A binder for this site on the bacteriocin-protection protein faces a mixed surface. Small alanines and greasy methionines lie beside acidic and basic side chains, spread over helices and loops. Covering nonpolar groups is generally favorable, but covering a charge costs it its water, so the binder must offer something in return.

The target sequence is: MAKKGAVHQLPADLRKALTSSKAVQAAWEDITPLARNEWICWVISAKKVETRSRRIERTRTELMEGMRRPCCWAGCPHR

The starting binder, a nanobody, is: QVQLQESGGGLVQAGGSLRLSCTVSGRTISTSTMGWFRQAAGKGREFVAAMNMRIDITYHTDSVKGRFTISKDSAKNTMYLQMNSLKPEDTAVYYCAHLSPDGYVKKESSYDNWGQGTQVTVSS

The predicted pose of the binder on its target:
Amino acid sequence: MAKKGAVHQLPADLRKALTSSKAVQAAWEDITPLARNEWICWVISAKKVETRSRRIERTRTELMEGMRRPCCWAGCPHR
Amino acid sequence: QVQLQESGGGLVQAGGSLRLSCTVSGRTISTSTMGWFRQAAGKGREFVAAMNMRIDITYHTDSVKGRFTISKDSAKNTMYLQMNSLKPEDTAVYYCAHLSPDGYVKKESSYDNWGQGTQVTVSS
């Protein structure tokens, strides 16, 4: 059981959305490393481009609403 | 051991103001998110306002936006809720609470420590 896949790198498209405002970026940097990994895992697990785009936008908006983890998702297998 | 203690509740006429305090011991608030909830008689406890103390982002439920202001005094390890333009529907027991690291700011079950509550009564 290697832990190599337990930490996802921040993909460029998500990074662009997260740096779109200082408030979003501050919220992203404030949540835990585990929570950041869950958001990334949720985004990259999308199989279709439109689903991925939708999840990226939801990451941005839900962070600003005070959500620190993705809502109602079964979870990243790399948790 | 973390303990939270509210104060400042009381009876006030509609249109009046009160300031609630939440003093925290056993943990600094400066790196925490802290929230205010309220519970009217016979109802569930509902979110009012919160502040992420590290990055100074605040959250308010719609019914109090513009009337309630959350603030802090880090030296006293104390959070405040300034309540202006009070209405009878604001009558409730007000609780302060500490958010768990991975919690949702507006969700009651995401808070891991609670104060005992302070009664606010707004007469018409």

Residues are numbered sequentially along each chain, with no antibody numbering scheme. Every structure and binding outcome here comes from a model's prediction, not from measurement. Each mutant is built from the running best and compared with it, beginning with the starting nanobody.

## Position 101

What does arginine in place of Pro101, in the binder's CDR3 loop, do? Predicted binding is about the same, and the starting design stays. Proline has no lasting contact with the target, while arginine reaches the target's Thr32. An added contact need not bring a gain.

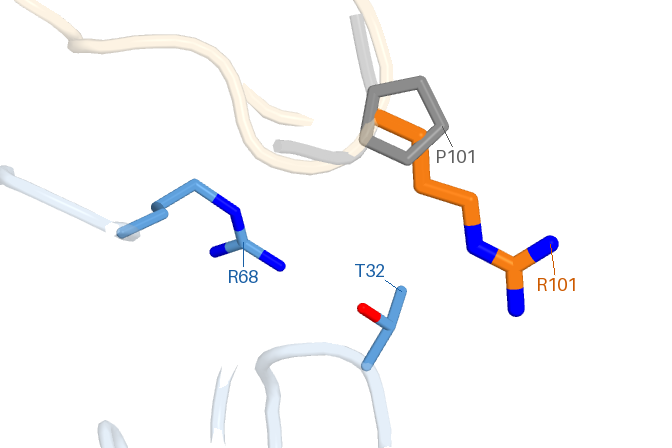
Arginine in place of Pro101 near target Thr32 and Arg68, with the old side chain gray, the new one orange and target residues blue. The close-ups each come from a single predicted structure, whose polar contacts are dashed; the text counts only contacts that most of the models share.

## Positions 55 and 104

How does the binder fare with leucine in place of Ile55 and glutamate in place of Tyr104? The pair is predicted to impair binding and is dropped. Ile55, in CDR2, rests on the target's helical Ala26 and Ala27, and Tyr104, in CDR3, covers target Gly66 and Met67. The mutant cannot be placed reliably on the target. A charge may be a poor substitute for the ring, but the reshaped side chain at 55 could also matter.

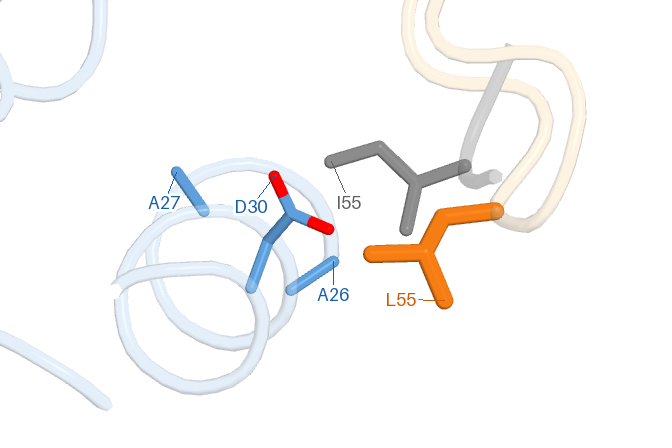
Leucine in place of Ile55, with target Ala26, Ala27 and Asp30.

## Positions 52, 101 and 105

What follows from arginine in place of Asn52, alanine in place of Pro101 and phenylalanine in place of Val105? Together they are predicted to impair binding, so none is kept. Asn52, in CDR2, hydrogen-bonds to target Asp30. Val105, in CDR3, lies against target Gly66, and their backbones share a hydrogen bond. Larger side chains might crowd either spot, but the mutant's position is too uncertain to tell.

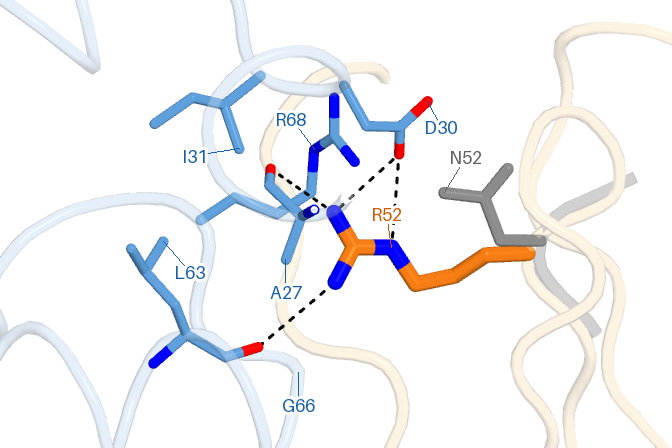
Arginine in place of Asn52, with target residues including Asp30, Leu63 and Arg68.

## Positions 33, 103 and 104

Now take serine in place of Thr33, aspartate in place of Gly103 and alanine in place of Tyr104: what happens? Predicted binding is impaired, and the set is discarded. Thr33, in CDR1, has no stable contact, and Gly103 only grazes target Gly66 and Arg68. Losing the ring that covers target Met67 is a plausible cause, though it is not isolated and no dependable complex emerges.

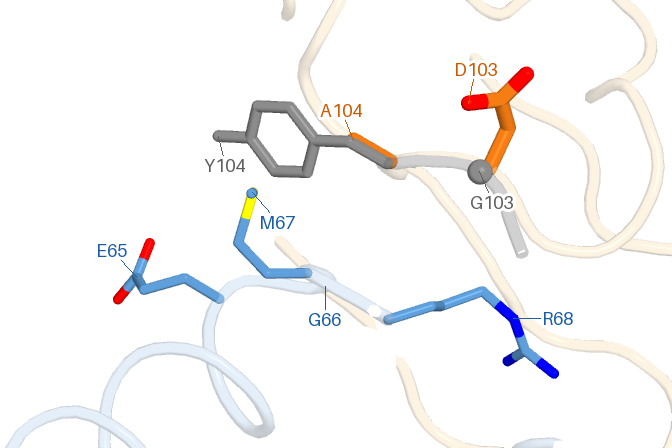
Alanine in place of Tyr104 and aspartate in place of Gly103, with target Glu65, Gly66, Met67 and Arg68.

## Positions 102 and 105

What about tryptophan in place of Asp102 and leucine in place of Val105? This mutant is predicted to impair binding and is set aside. Asp102, in CDR3, hydrogen-bonds to target Thr32 and sits against Arg69, a natural setting for an acid. Tryptophan removes that charge, while leucine adds bulk beside target Gly66. Either could explain why the model finds no convincing fit.

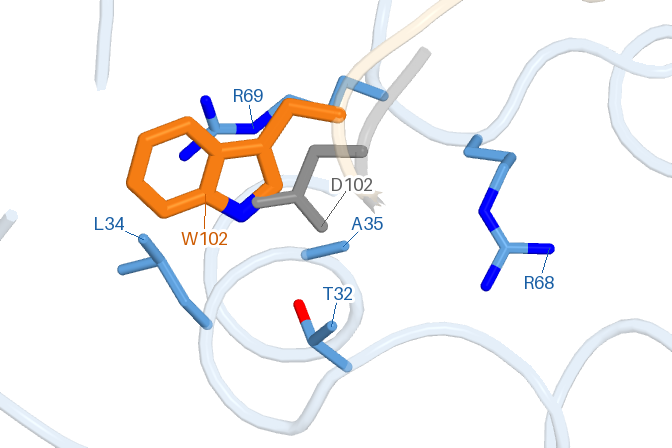
Tryptophan in place of Asp102, laid onto the earlier design's pose, with target residues including Thr32, Arg68 and Arg69.

## An acid at 101

Does glutamate in place of Pro101 make a difference? It leaves predicted binding essentially unchanged, so proline stays. Like arginine, glutamate touches target Thr32. Since opposite charges fare alike, charge seems to matter little here.

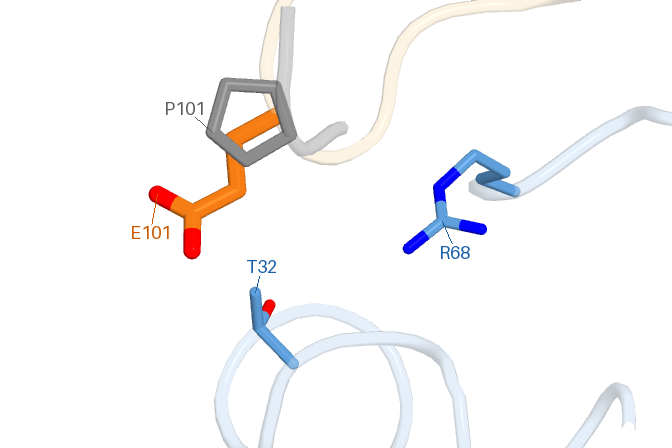
Glutamate in place of Pro101, with target Thr32 and Arg68.

## A base at 52

What does arginine in place of Asn52 do alone? It is predicted to impair binding and is not kept. Trading the hydrogen bond to target Asp30 for a salt bridge looks attractive on paper, yet no reliable arrangement results. Arginine may be too long for the space, or unwelcome near the target's Arg68.

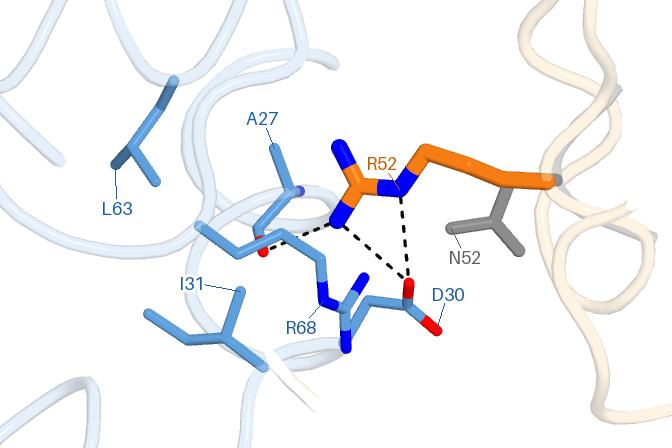
Arginine in place of Asn52, with target residues including Ala27, Asp30 and Arg68.

## A ring at 102

How does tyrosine in place of Asp102 fare? The model predicts impaired binding, and aspartate remains. Tyrosine can form hydrogen bonds, but it brings a bulky, neutral ring to the target's Thr32 and Arg69, and the binder's placement becomes uncertain. This spot appears to prefer a compact acid.

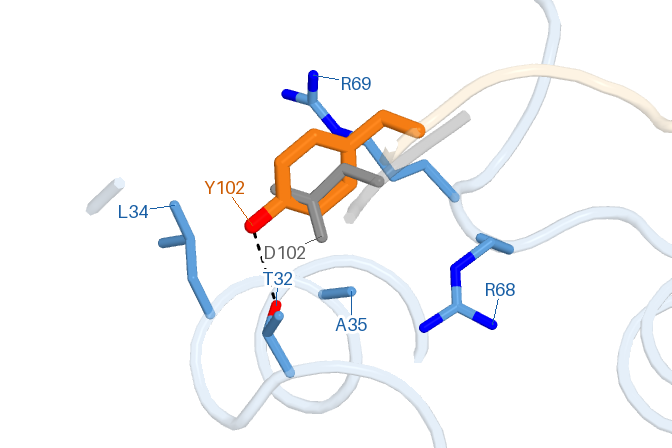
Tyrosine in place of Asp102, with target residues including Thr32, Arg68 and Arg69.

## A branched side chain at 52

What comes of isoleucine in place of Asn52? It is predicted to improve binding, and this mutant becomes the running best. The hydrogen bond to target Asp30 disappears, and isoleucine only brushes Asp30 and Arg68. These contacts do not explain the gain, though they suggest that the bond is dispensable.

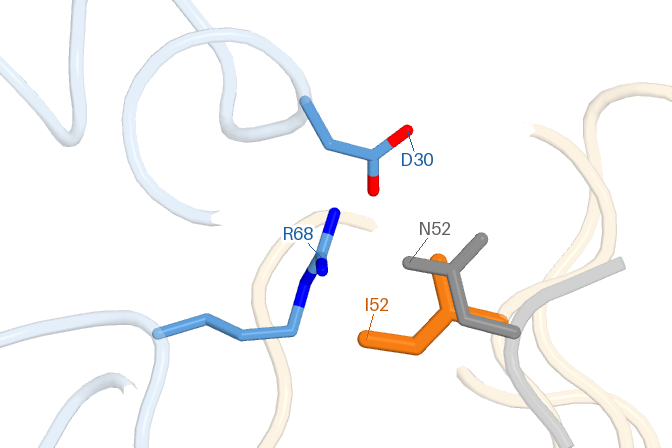
Isoleucine in place of Asn52, with target Asp30 and Arg68.

## Positions 52, 59 and 105

What is the effect of valine in place of Ile52, phenylalanine in place of Tyr59 and isoleucine in place of Val105? They are predicted to impair binding severely, and all are dropped. Tyr59, in CDR2, leans on target Glu65 and Gly66, and Val105 also meets Gly66. The substitutions only trim a carbon, remove a hydroxyl and add a carbon, yet the complex is no longer well defined. The fit may be tight, but no single substitution can be blamed.

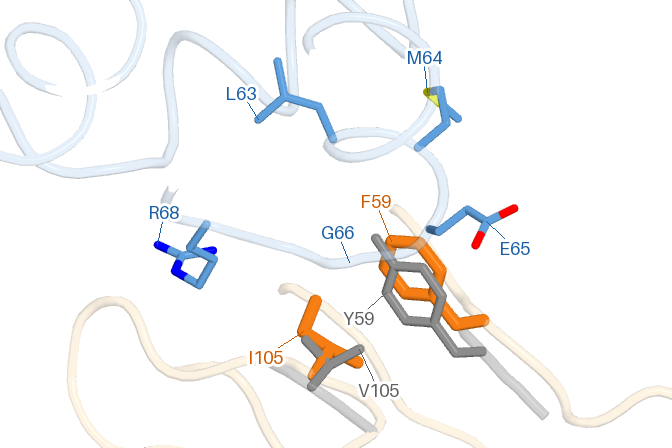
Phenylalanine in place of Tyr59 and isoleucine in place of Val105, with target residues including Glu65 and Gly66.

## Position 57

What does methionine in place of Ile57, in CDR2, bring? Predicted binding improves, and the substitution joins Ile52 in the running best. Isoleucine just reaches target Ala23, whereas methionine settles against it. The longer, flexible side chain probably covers this nonpolar helix face more fully.

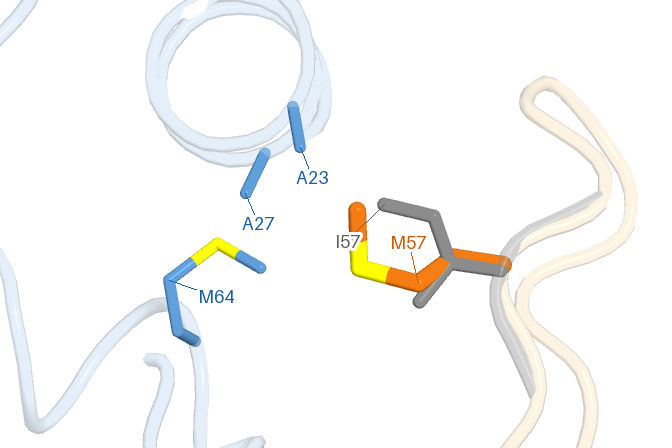
Methionine in place of Ile57, with target Ala23, Ala27 and Met64.

## Positions 33 and 103

How do isoleucine in place of Thr33 and glutamate in place of Gly103 work out? The pair is predicted to improve binding, and both are carried forward. Ile33 presses against target Arg68, which threonine only skimmed. Glu103, like the glycine, makes faint contact with target Gly66 and Arg68. Elsewhere, binder Ile55 gains contact with target Asp30, and Met57 with Ala27. Covering arginine's hydrocarbon stem may help, as may a nearby negative charge, but the credit cannot be divided.

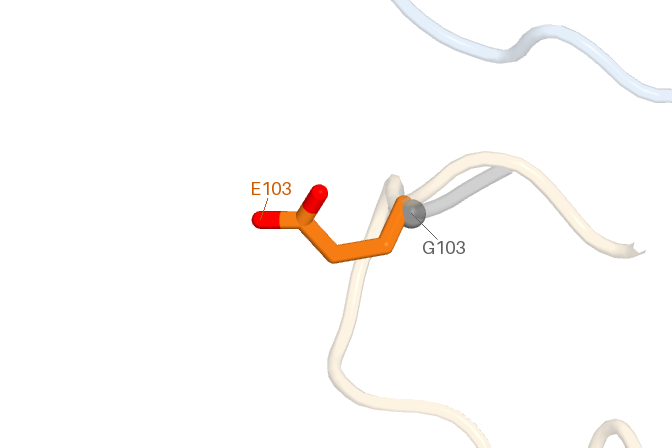
Glutamate in place of Gly103, with no target residue close enough to be drawn.

## A ring at 101

What happens with tyrosine in place of Pro101? Predicted binding hardly moves, and the running best stands. Neither residue holds a contact with the target. The neighboring Asp102 picks up contacts with target Ile31 and Arg68, to no evident benefit.

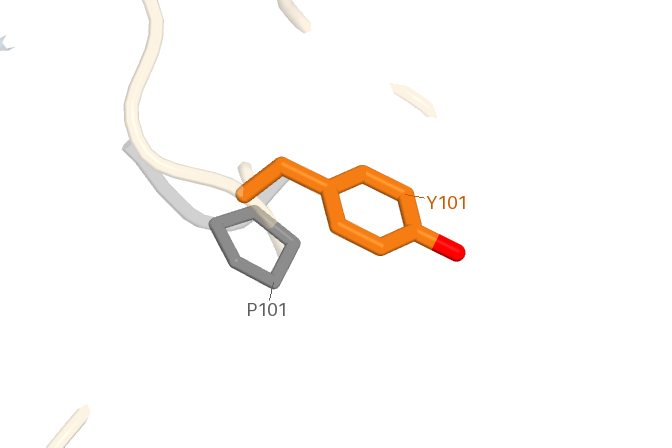
Tyrosine in place of Pro101, with no target residue near enough to appear.

## Serine at 102

Does serine in place of Asp102 change things? It is predicted to impair binding and is left behind. In the running best, Asp102 hydrogen-bonds to target Thr32, including its backbone, nestles against Ala35 and Arg69, and forms a salt bridge with Arg68. Serine retains only a glancing touch on Arg68. Since small and large neutral replacements both lose ground, the carboxylate itself probably matters.

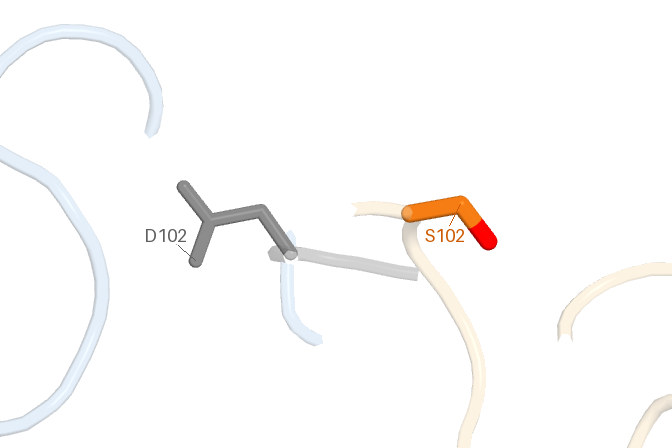
Serine in place of Asp102, with the old binder laid onto the new pose and no target residue close enough to be drawn.

## Position 59

What results from aspartate in place of Tyr59? A large impairment of binding is predicted, so tyrosine stays. The ring that lies over target Glu65 and Gly66 gives way to a short acid, and the binder has no trustworthy placement. Lost surface and repulsion from Glu65 are both likely contributors.

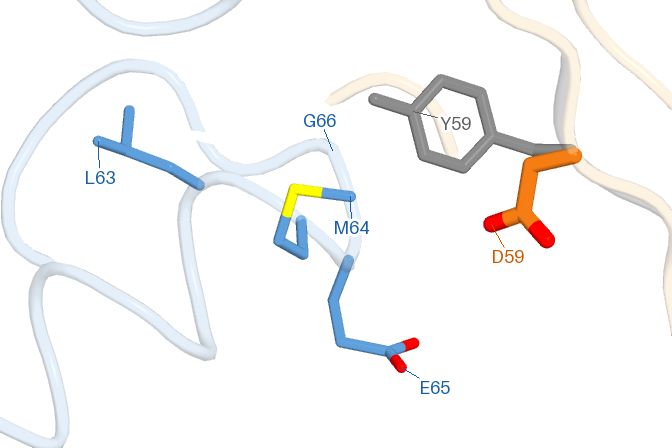
Aspartate in place of Tyr59, laid onto the earlier design's pose, with target Leu63, Met64, Glu65 and Gly66.

## Position 54

And aspartate in place of Arg54, in CDR2? This substitution is predicted to impair binding greatly and is not kept. Arg54 forms a salt bridge with target Asp30, and the mutant yields no clear complex. Reversing the charge presumably turns that attraction into repulsion.

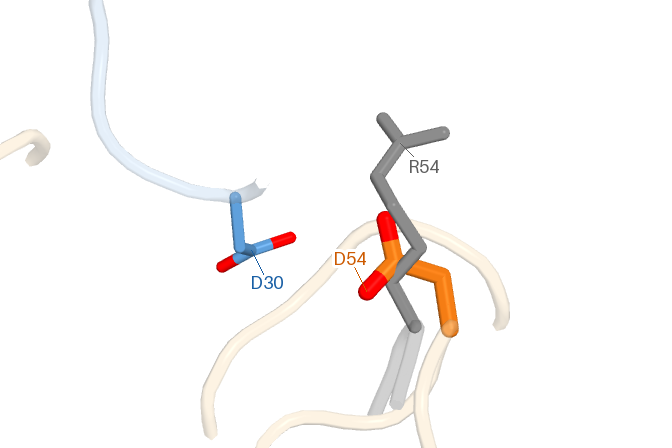
Aspartate in place of Arg54, with target Asp30.

## Positions 52, 101 and 104

What do asparagine in place of Ile52, tyrosine in place of Pro101 and phenylalanine in place of Tyr104 do together? They are predicted to improve binding, giving a new running best. Asn52 restores the hydrogen bond to target Asp30, Tyr101 has no lasting contact, and Phe104 covers target Gly66 and Met67 as tyrosine did.

The surrounding contacts shift too. Binder Glu103 gains a backbone-to-backbone hydrogen bond with target Arg68, and Asp102 lies against that arginine but loses its hydrogen bonds to Thr32. Met57 leaves target Ala23, and Arg54 comes near the like charge of Arg68. Earlier, tyrosine at 101 alone was neutral and isoleucine outdid asparagine at 52, so Phe104 is a tempting explanation, but only the combination is tested.

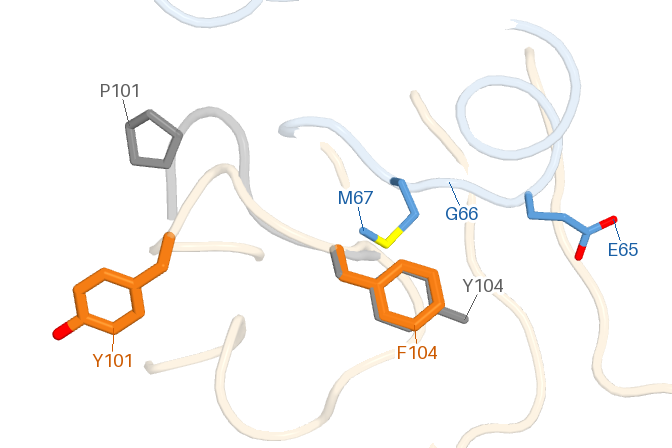
Phenylalanine in place of Tyr104 and tyrosine in place of Pro101, with target Glu65, Gly66 and Met67.

## The resulting design

This last mutant is the overall best, predicted to bind far better than the start, with a confidently modelled interface. It carries the substitutions to Ile33, Met57, Tyr101, Glu103 and Phe104, with Asn52 back as it began.

Its sequence is: QVQLQESGGGLVQAGGSLRLSCTVSGRTISTSIMGWFRQAAGKGREFVAAMNMRIDMTYHTDSVKGRFTISKDSAKNTMYLQMNSLKPEDTAVYYCAHLSYDEFVKKESSYDNWGQGTQVTVSS

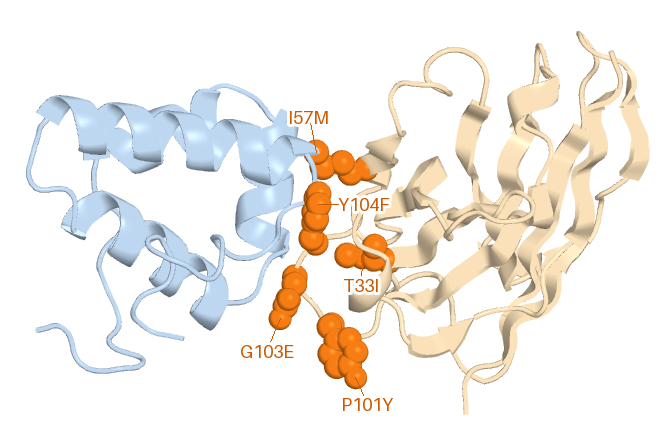
The whole final complex, with the target pale blue, the binder pale orange and side chains that differ from the start as orange spheres.

## What the target wants

The predictions favor complementary charges: binder Arg54 for target Asp30, and Asp102 for target Arg68. Binder Lys106 also pairs with target Glu65, though it is never varied.

Around the target's Glu65, Gly66 and Met67, they favor rings at binder positions 59 and 104, along with Val105, whose backbone bonds to Gly66. Nonpolar side chains suit the rest: Ile55 on target Ala26, Met57 on Met64 in the final model, and Ile33 on Arg68, the last supported only together with Glu103. Binder position 52 accepts asparagine or isoleucine, and 101 tolerates varied side chains.

The predictions argue against acids at binder positions 54 and 59, arginine at 52 and neutral replacements for Asp102. Removing the ring at 104 or enlarging Val105 also looks risky, although those substitutions appear only in combinations.